# Minibinder variants against a Lactobacillaceae BD-FAE-like domain-containing protein

Target, the BD-FAE-like domain-containing protein: MQTVTYKTTDRTQIQGSFWKTPENSDKPTIIYIHGGGLIFGNRDDLPQAYIDLFLKSGYSVFTLDYLLAPESPFSAIIESLRAGVKYFLNHFDDLNLPNNHYVLFGRSAGAYLSMQLMAGGLPEFPEAFIDFYGFESLLASNLLKPNALYSSYPTVNKAEVKQLVNNSPISHSSYEERFLIYVYARQTANWQEMIFKRNETELKISPNTLKTQFPPTYMCQSNSDPDVPFINSIMLKAKLPDAKLIPVTSKDHDFDRTVTPESLTIYKGVIEWLNNLTR

Starting minibinder: GKEEAIEEFMETVEAGVRRVRRHHYVEDDTADLLKEILRIMLEFVVYAPSDQDINRILSPFKVEILKDLMGDPVLGDLIDEMVDEMRARYRRLR

The predicted pose of the binder on its target:
């Protein structure tokens, strides 16, 4: 593993972590984008056991930090991720890779951000997209209301949020440091306000992009997901030209948070699917 | 087989959409999206390993999200009708 540092358009430094597969392989690199509601998380949240499965199968792994809300607006968040993808595309030879082919893999908000990257355009589109329990749209009507799961947590007030929010941009944080900001956002329906400044909004994926550029997609989600309703993945699958949706029987949003035989089997299924795409 | 059962049920969905469109304007793209969503839901229902999985797929909460997304009360009524028919045909619980 090596740490990679690159600059955004605004000269903010962002870090990524890169694992080169030990296998002699021309397979694409997995570019992983973490979850955390655009509010918390970091590039290191993907358990090593899953990374090892990718590496043993010939897939290098590149995990990205990105700027977080509410300290940074949506446009800055997207540009920080775009800078990471552009770095990979332009510097793959510095990573000792034979090509710059890649797969986008996002969990939760990371899957949403992956779709926003593709909606805004990329110099090169990924060969595949892996969507684990992602949001399709943050502006869906059900997400504009207080969420039942997060309403069951102790009430978080504005003063508590203010204590946790930094005065300057951040791109690497932990669940423990910032989860209460996300709880507040979802309890009070202030999530979108924290992410989208005044005239900002999310991009829609154009019909032309869907038909001509959107990659084969593999989706996994708990059928009882309390954070992201499973129906949202059904609706996304209905829009995509080439998508597979695998329901997971679980009560948890992040069914793969803890490494288990079941979660490893899910990742092996992803890898099997990826292997069949190149045939 | 299950694929034949899906196609047979989708004839009911098509007929329902045509019935709605006789008296209510629905864009072609909206009608096509709704049919595809209902097909995917039906596939999960038909291939569900248990009634509990069927109940999760067809939960009132998820159905209301779909109805809200469509944003059309007449399509909402059609969705309720089609989901009720899925429940009646494929649930094994008494």
């Amino acid at each position: 593993m090596q740490t990679v540092t690159y600059k955004t358009t605004d000269r903010t430094q962002i870090q990524g972590s890169f694992w080169k597969t030990p296998e002699n392989s021309d397979k694409p690199t997995i570019i992983y984008i973490h979850g955390g509601g655009l509010i918390f998380g970091n590039r290191d949240d993907l358990p090593q056991a899953y990374i090892d499965l990718f590496l043993k199968s010939g897939y290098s792994v590149f995990t990205l930090d990105y700027l977080l809300a509410p300290e940074s607006p949506f446009s800055a968040i997207i540009e920080s991720l775009r800078a990471g993808v552009k770095y990979f595309l332009n510097h793959f030879d510095d990573l000792n890779l034979p090509n710059n082919h890649y797969v986008l893999f996002g969990r939760s908000a990371g899957a949403y951000l992956s779709m926003q990257l593709m909606a805004g355009g990329l110099p090169e589109f990924p060969e595949a997209f892996i969507d684990f329990y992602g949001f399709e749209s943050l502006l869906a009507s059900n997400l504009l209301k207080p969420n039942a799961l997060y309403s069951s947590y102790p009430t978080v007030n504005k003063a508590e949020v203010k204590q946790l929010v930094n005065n300057s941009p951040i791109s690497h944080s932990s669940y423990e440091e910032r989860f209460l900001i996300y709880v507040y956002a979802r309890q009070t329906a202030n999530w979108q306000e924290m992410i989208f400044k005044r005239n900002e909004t999310e991009l829609k994926i154009s019909p032309n992009t869907l038909k001509t550029q959107f990659p084969p997609t593999y989706m996994c989600q708990s059928n009882s997901d309390p954070d992201v309703p499973f129906i949202n993945s059904i609706m996304l699958k209905a829009k995509l030209p080439d998508a597979k949706l695998i329901p997971v029987t679980s009560k948890d949003h992040d069914f793969d948070r803890t490494v288990t035989p079941e979660s490893l089997t899910i990742y092996k299924g992803v890898i099997e699917w990826l292997n069949n795409l190149t045939r | 087989g299950k694929e034949e059962a899906i196609e047979e049920f989708m004839e009911t969905v098509e007929a329902g959409v045509r019935r709605v469109r006789r008296h209510h304007y629905v864009e072609d793209d909206t009608a096509d999206l709704l049919k595809e969503i209902l097909r995917i839901m039906l596939e999960f229902v038909v291939y569900a390993p248990s009634d509990q999985d069927i109940n999760r797929i067809l939960s009132p909460f998820k159905v209301e999200i779909l109805k809200d997304l469509m944003g059309d009360p007449v399509l909402g009524d059609l969705i309720d009708e089609m989901v009720d028919e899925m429940r009646a045909r494929y649930r094994r619980l008494r």

All structures and binding outcomes here were computed, and none was checked by experiment.

## D53T

What D53T did to predicted binding, relative to the starting design, was essentially nothing. Asp53, on the binder's helix 3, had hydrogen-bonded to target Asn223, which threonine only grazed. That bond apparently contributed little, and the start remained the working design.

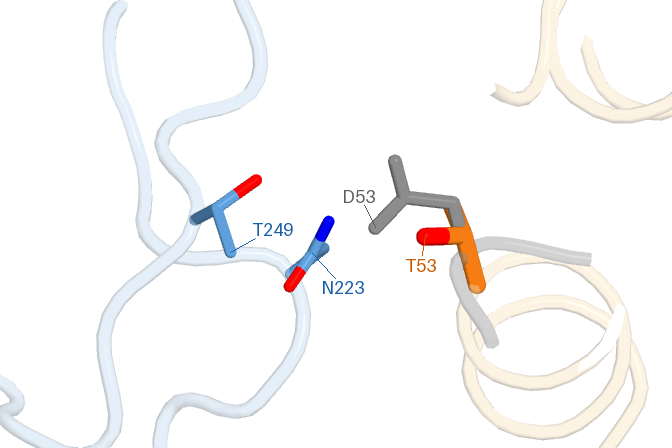
D53T beside target Asn223 and Thr249, with the old side chain gray, the new one orange and target residues blue. These views use one predicted model apiece and draw its polar contacts as dashes; the description keeps to bonds found in a majority of the models.

## I37G and D68I

I'd call this pair a heavy loser for predicted binding. Ile37 on binder helix 2 had rested against target Met235, while Asp68 on helix 4 had hardly reached target Ser141. The variant could not be placed reliably and was dropped. Glycine removes a hydrophobic side chain and tends to destabilize helices, making it my suspect, though neither mutation was tested alone.

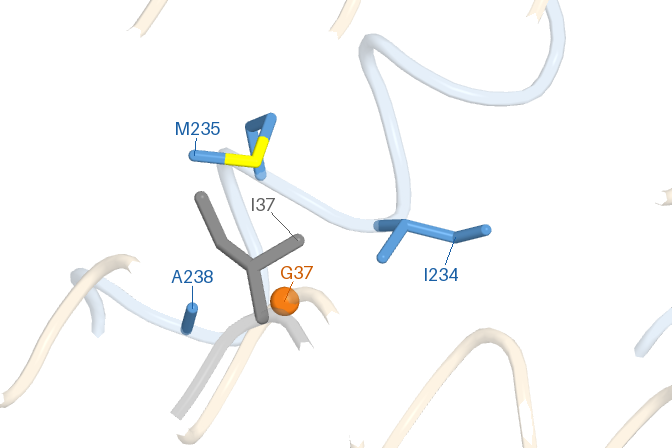
I37G with target Ile234, Met235 and Ala238.

## L33A, M41L, I65E and L69M

A note on this set: it sharply weakened predicted affinity and was discarded. On the binder, Leu33 had contacted target Ala238 and Lys239, Met41 target Ile231 and Ile234, and Leu69 target Met235. Binder Ile65 had sat against target Asn142, Pro229 and Ile231.

No dependable bound structure emerged. Putting glutamate's charge against proline and isoleucine could be costly, as could shortening Leu33, but the effects could not be separated.

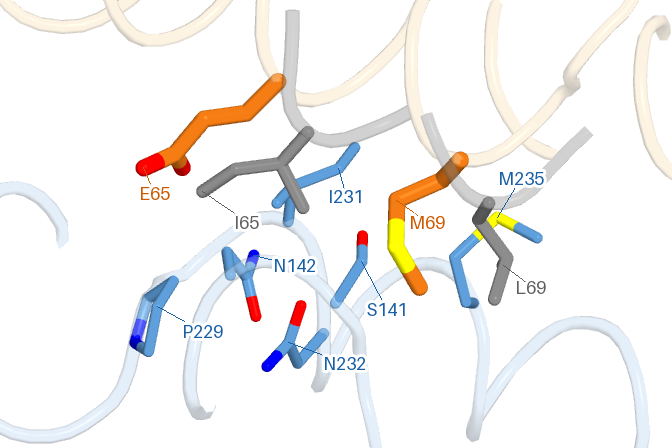
I65E and L69M near target Asn142, Pro229, Ile231 and Met235.

## I40Y

Next to the working design, the I40Y variant was predicted to bind far worse. Ile40 on binder helix 2 had nestled against Ile234, Lys237 and Ala238 of a target helix. With tyrosine there was no convincing binding mode, probably because the large ring did not fit between the helices. Isoleucine stayed.

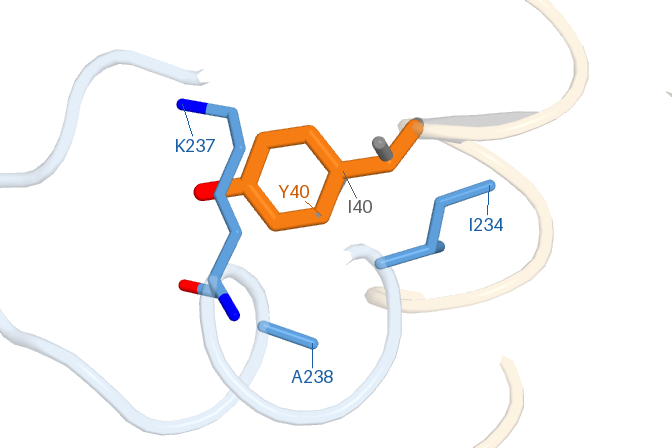
I40Y laid onto the earlier design's pose, with target Ile234, Lys237 and Ala238.

## F44W and R56L

What these mutations did to modelled binding was reduce it greatly. Phe44 on binder helix 2 had occupied a hydrophobic patch of target Phe230, Ile234, Leu245 and Pro247, and binder Arg56 had hydrogen-bonded to target Ser224. The variant's placement was too uncertain to read contacts from, and it was set aside. Tryptophan may have crowded the patch, and leucine's side chain cannot hydrogen-bond.

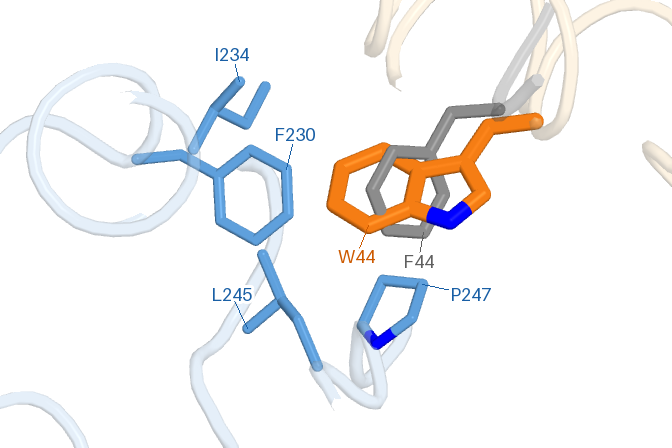
F44W among target Phe230, Ile234, Leu245 and Pro247.

## F44L and R56N

I'd call this pair a winner for predicted binding, and it became the working design. Binder Leu44 no longer reached target Leu245 but held on to Phe230, Ile234 and Pro247. Binder Asn56 preserved the hydrogen bond to target Ser224 and also lay against target Asn223, hydrogen-bonding to it.

Elsewhere, binder Asp53 gained packing and a hydrogen bond with target Thr249, and binder Leu66 met target Ile231. The smaller side chains may have let the helices settle closer, though neither mutation could be credited alone.

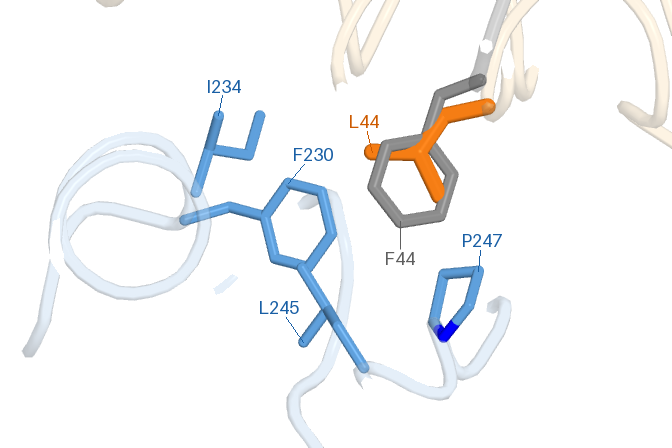
F44L among target Phe230, Ile234, Leu245 and Pro247.

## I40V and N56Y

As for I40V with N56Y, it weakened predicted affinity and was not kept. Binder Val40 touched the same target residues as isoleucine, perhaps less snugly. Binder Tyr56 leaned on target Asn223 and Ser224 without asparagine's hydrogen bonds, plausibly a poor trade at a polar loop. Target Ala238 also lost contact with binder Leu33 and picked up binder Ile37.

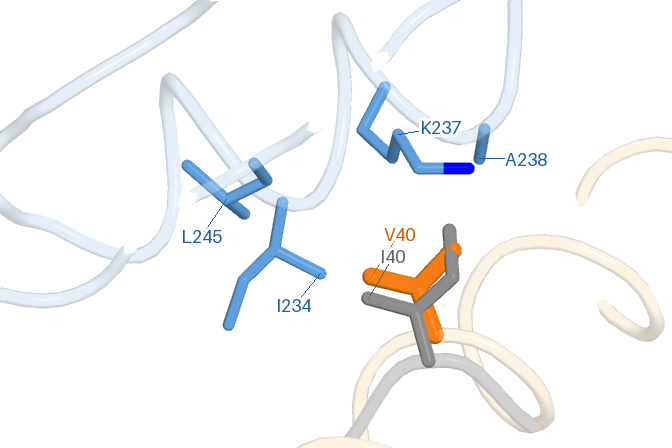
I40V with target Ile234, Lys237, Ala238 and Leu245.

## D68E

Next to the working design, the D68E variant was expected to bind about equally well. Where binder Asp68 had only brushed target Ser141, the longer glutamate formed a salt bridge with target Lys145. Meanwhile, binder Phe61 came away from target Pro229. The changes may have cancelled, or the bridge was worth little, as is common near solvent. Asp68 stayed.

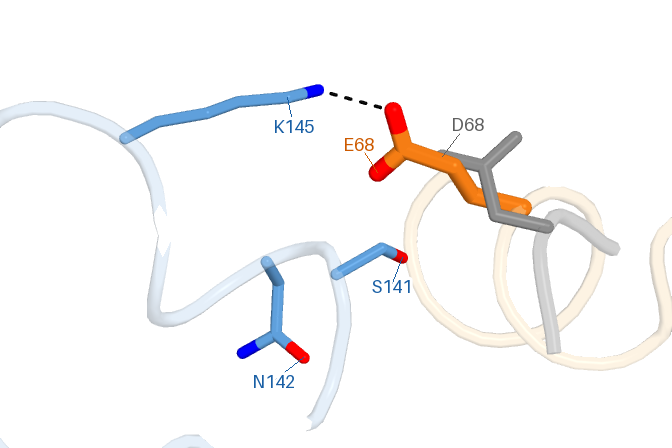
D68E near target Ser141, Asn142 and Lys145.

## L33V and F61M

The effect of this pair on computed binding was to reduce it. Binder Leu33 had covered target Ala238 and Lys239, whereas valine scarcely reached Ala238. Binder Met61 found no lasting partner in place of phenylalanine's contact with target Pro229. Valine's shorter reach and lower helix propensity offered one explanation, but either mutation could have contributed, and both were dropped.

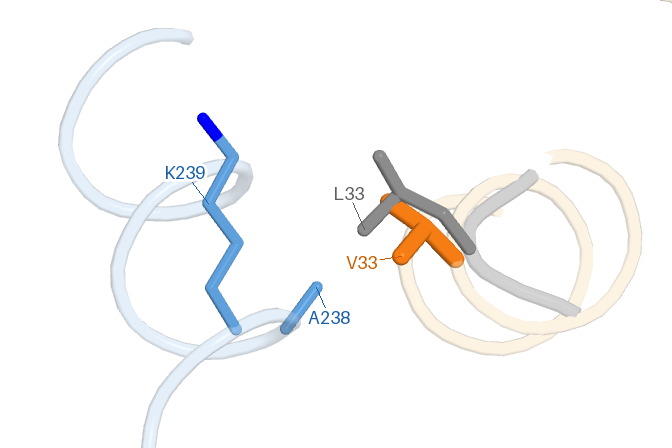
L33V beside target Ala238 and Lys239.

## D53T and L66F

I'd call this combination neutral for predicted binding. Binder Thr53 gave up aspartate's hydrogen bonds to target Asn223 and Thr249, and binder Asn56 and Lys62 also lost theirs to Asn223. Binder Phe66 kept target Ile231 but left Met235, which binder Ile65 now touched. The new packing may have compensated, but the contacts did not fully explain why so much was lost so cheaply. The working design was unchanged.

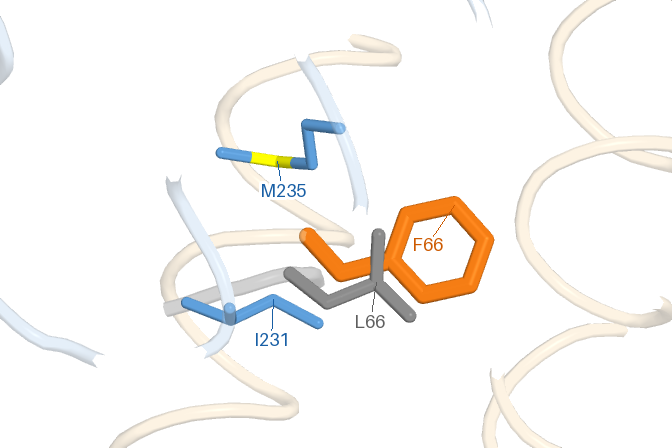
L66F with target Ile231 and Met235.

## K62N

A note on K62N: it improved predicted affinity and was carried forward. Lys62 on binder helix 4 had lain against target Phe230 and hydrogen-bonded to the backbone of target Asn223. Asparagine instead contacted target Ile231 and hydrogen-bonded to its backbone.

The gain belonged to this mutation alone. A compact, neutral amide probably suited the edge of the hydrophobic patch better than a flexible, charged lysine.

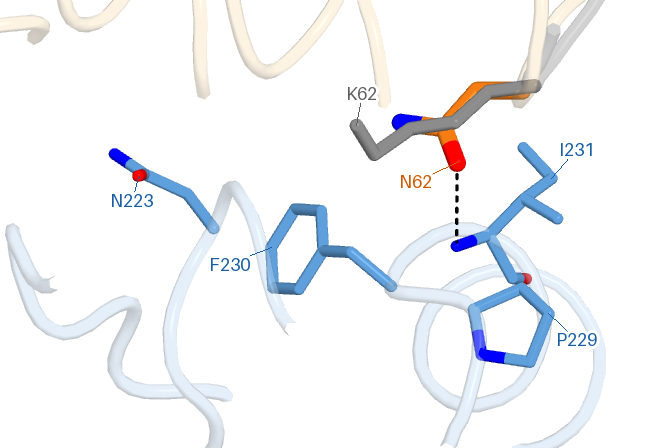
K62N with target Asn223, Pro229, Phe230 and Ile231.

## L42F, S50T, F61E and L69Y

Next to the working design, this variant was predicted to bind better, and all four mutations were adopted. Binder positions 42, in helix 2, and 50, in a loop, had no consistent target contact before or after. Binder Glu61 only skimmed target Pro229, where phenylalanine had packed. Binder Tyr69 took over leucine's contact with target Met235, and binder Ile57 newly met target Phe230.

Aromatic rings often pair well with methionine, so Tyr69 may have helped, but the source of the gain was not isolated. Phe61 was evidently dispensable here.

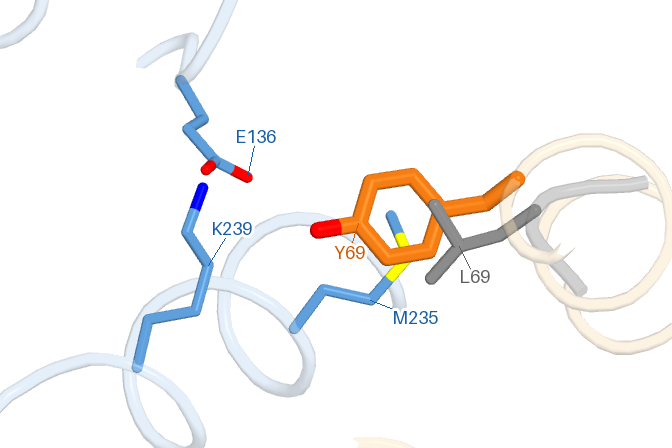
L69Y near target Glu136, Met235 and Lys239.

## I37W and L66F

What this pair did to predicted binding was cut it severely, so it was not kept. Binder Trp37 still met target Met235, but Phe66 lost that partner, retaining only Ile231, and binder Leu33 lifted off target Ala238. Since L66F had been tolerated alongside D53T, I suspected that bulky tryptophan pushed helix 2 outward, although the two larger residues might have been harmful only together.

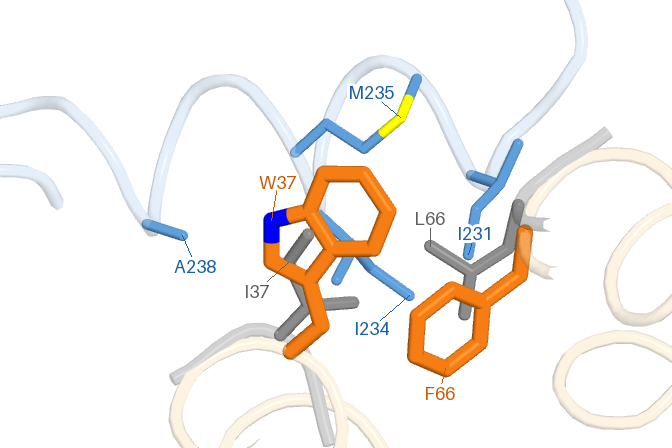
I37W and L66F with target Ile231, Ile234, Met235 and Ala238.

## I40W and N56H

I'd call this variant a loser for predicted binding by a wide margin. Binder Trp40 retained target Lys237 and Ala238 but lost Ile234. Binder His56 let go of target Asn223 and hydrogen-bonded to Ser224. Binder Leu66 also parted from target Ile231, while binder Asp68 gained a hydrogen bond to target Ser141. Together with I40Y, this suggested that position 40 had little room for a ring, though His56 may have shared the blame.

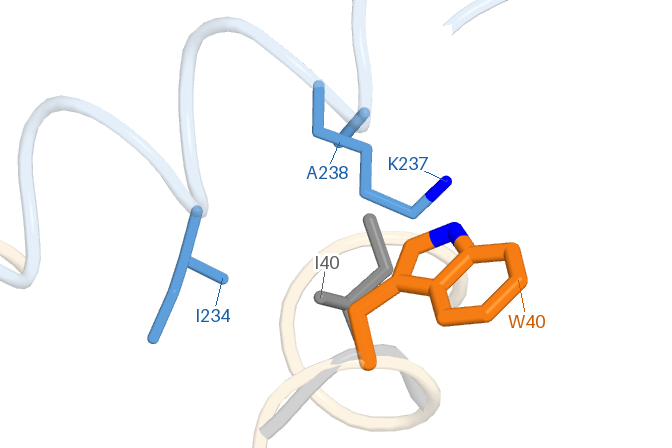
I40W with target Ile234, Lys237 and Ala238.

## The final design and what the target wants

The best design carried L42F, F44L, S50T, R56N, F61E, K62N and L69Y. It was predicted to bind far better than the start, with a confidently modelled interface.

Final sequence: GKEEAIEEFMETVEAGVRRVRRHHYVEDDTADLLKEILRIMFELVVYAPTDQDINNILSPENVEILKDYMGDPVLGDLIDEMVDEMRARYRRLR

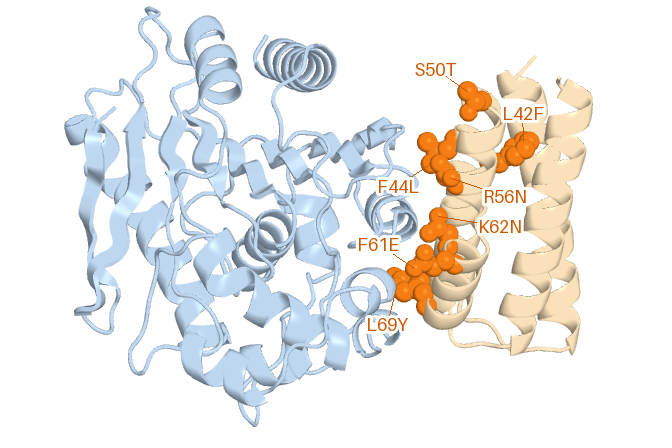
The final complex, with the target pale blue, the binder pale orange and side chains that differ from the start as orange spheres.

The predictions favored a closely fitted hydrophobic face over the target's Phe230, Ile231, Ile234, Met235 and Ala238. Binder helix 2 supplied medium-sized nonpolar side chains at Leu33, Ile37, Ile40, Met41 and Leu44, and Ile57, Ile65, Leu66 and Tyr69 completed the face. At its edge, they favored short, neutral polar residues: binder Asn56 by target Asn223 and Ser224, and binder Asn62 by target Ile231. Binder positions 53 and 68 tolerated the polar replacements tried.

The clearest thing to avoid was a large aromatic at binder position 40. On the less direct evidence of combined mutations, the predictions also disfavored tryptophan at 37 or 44, smaller side chains at 33, 37 or 40, a charge at 65, and leucine or rings at 56.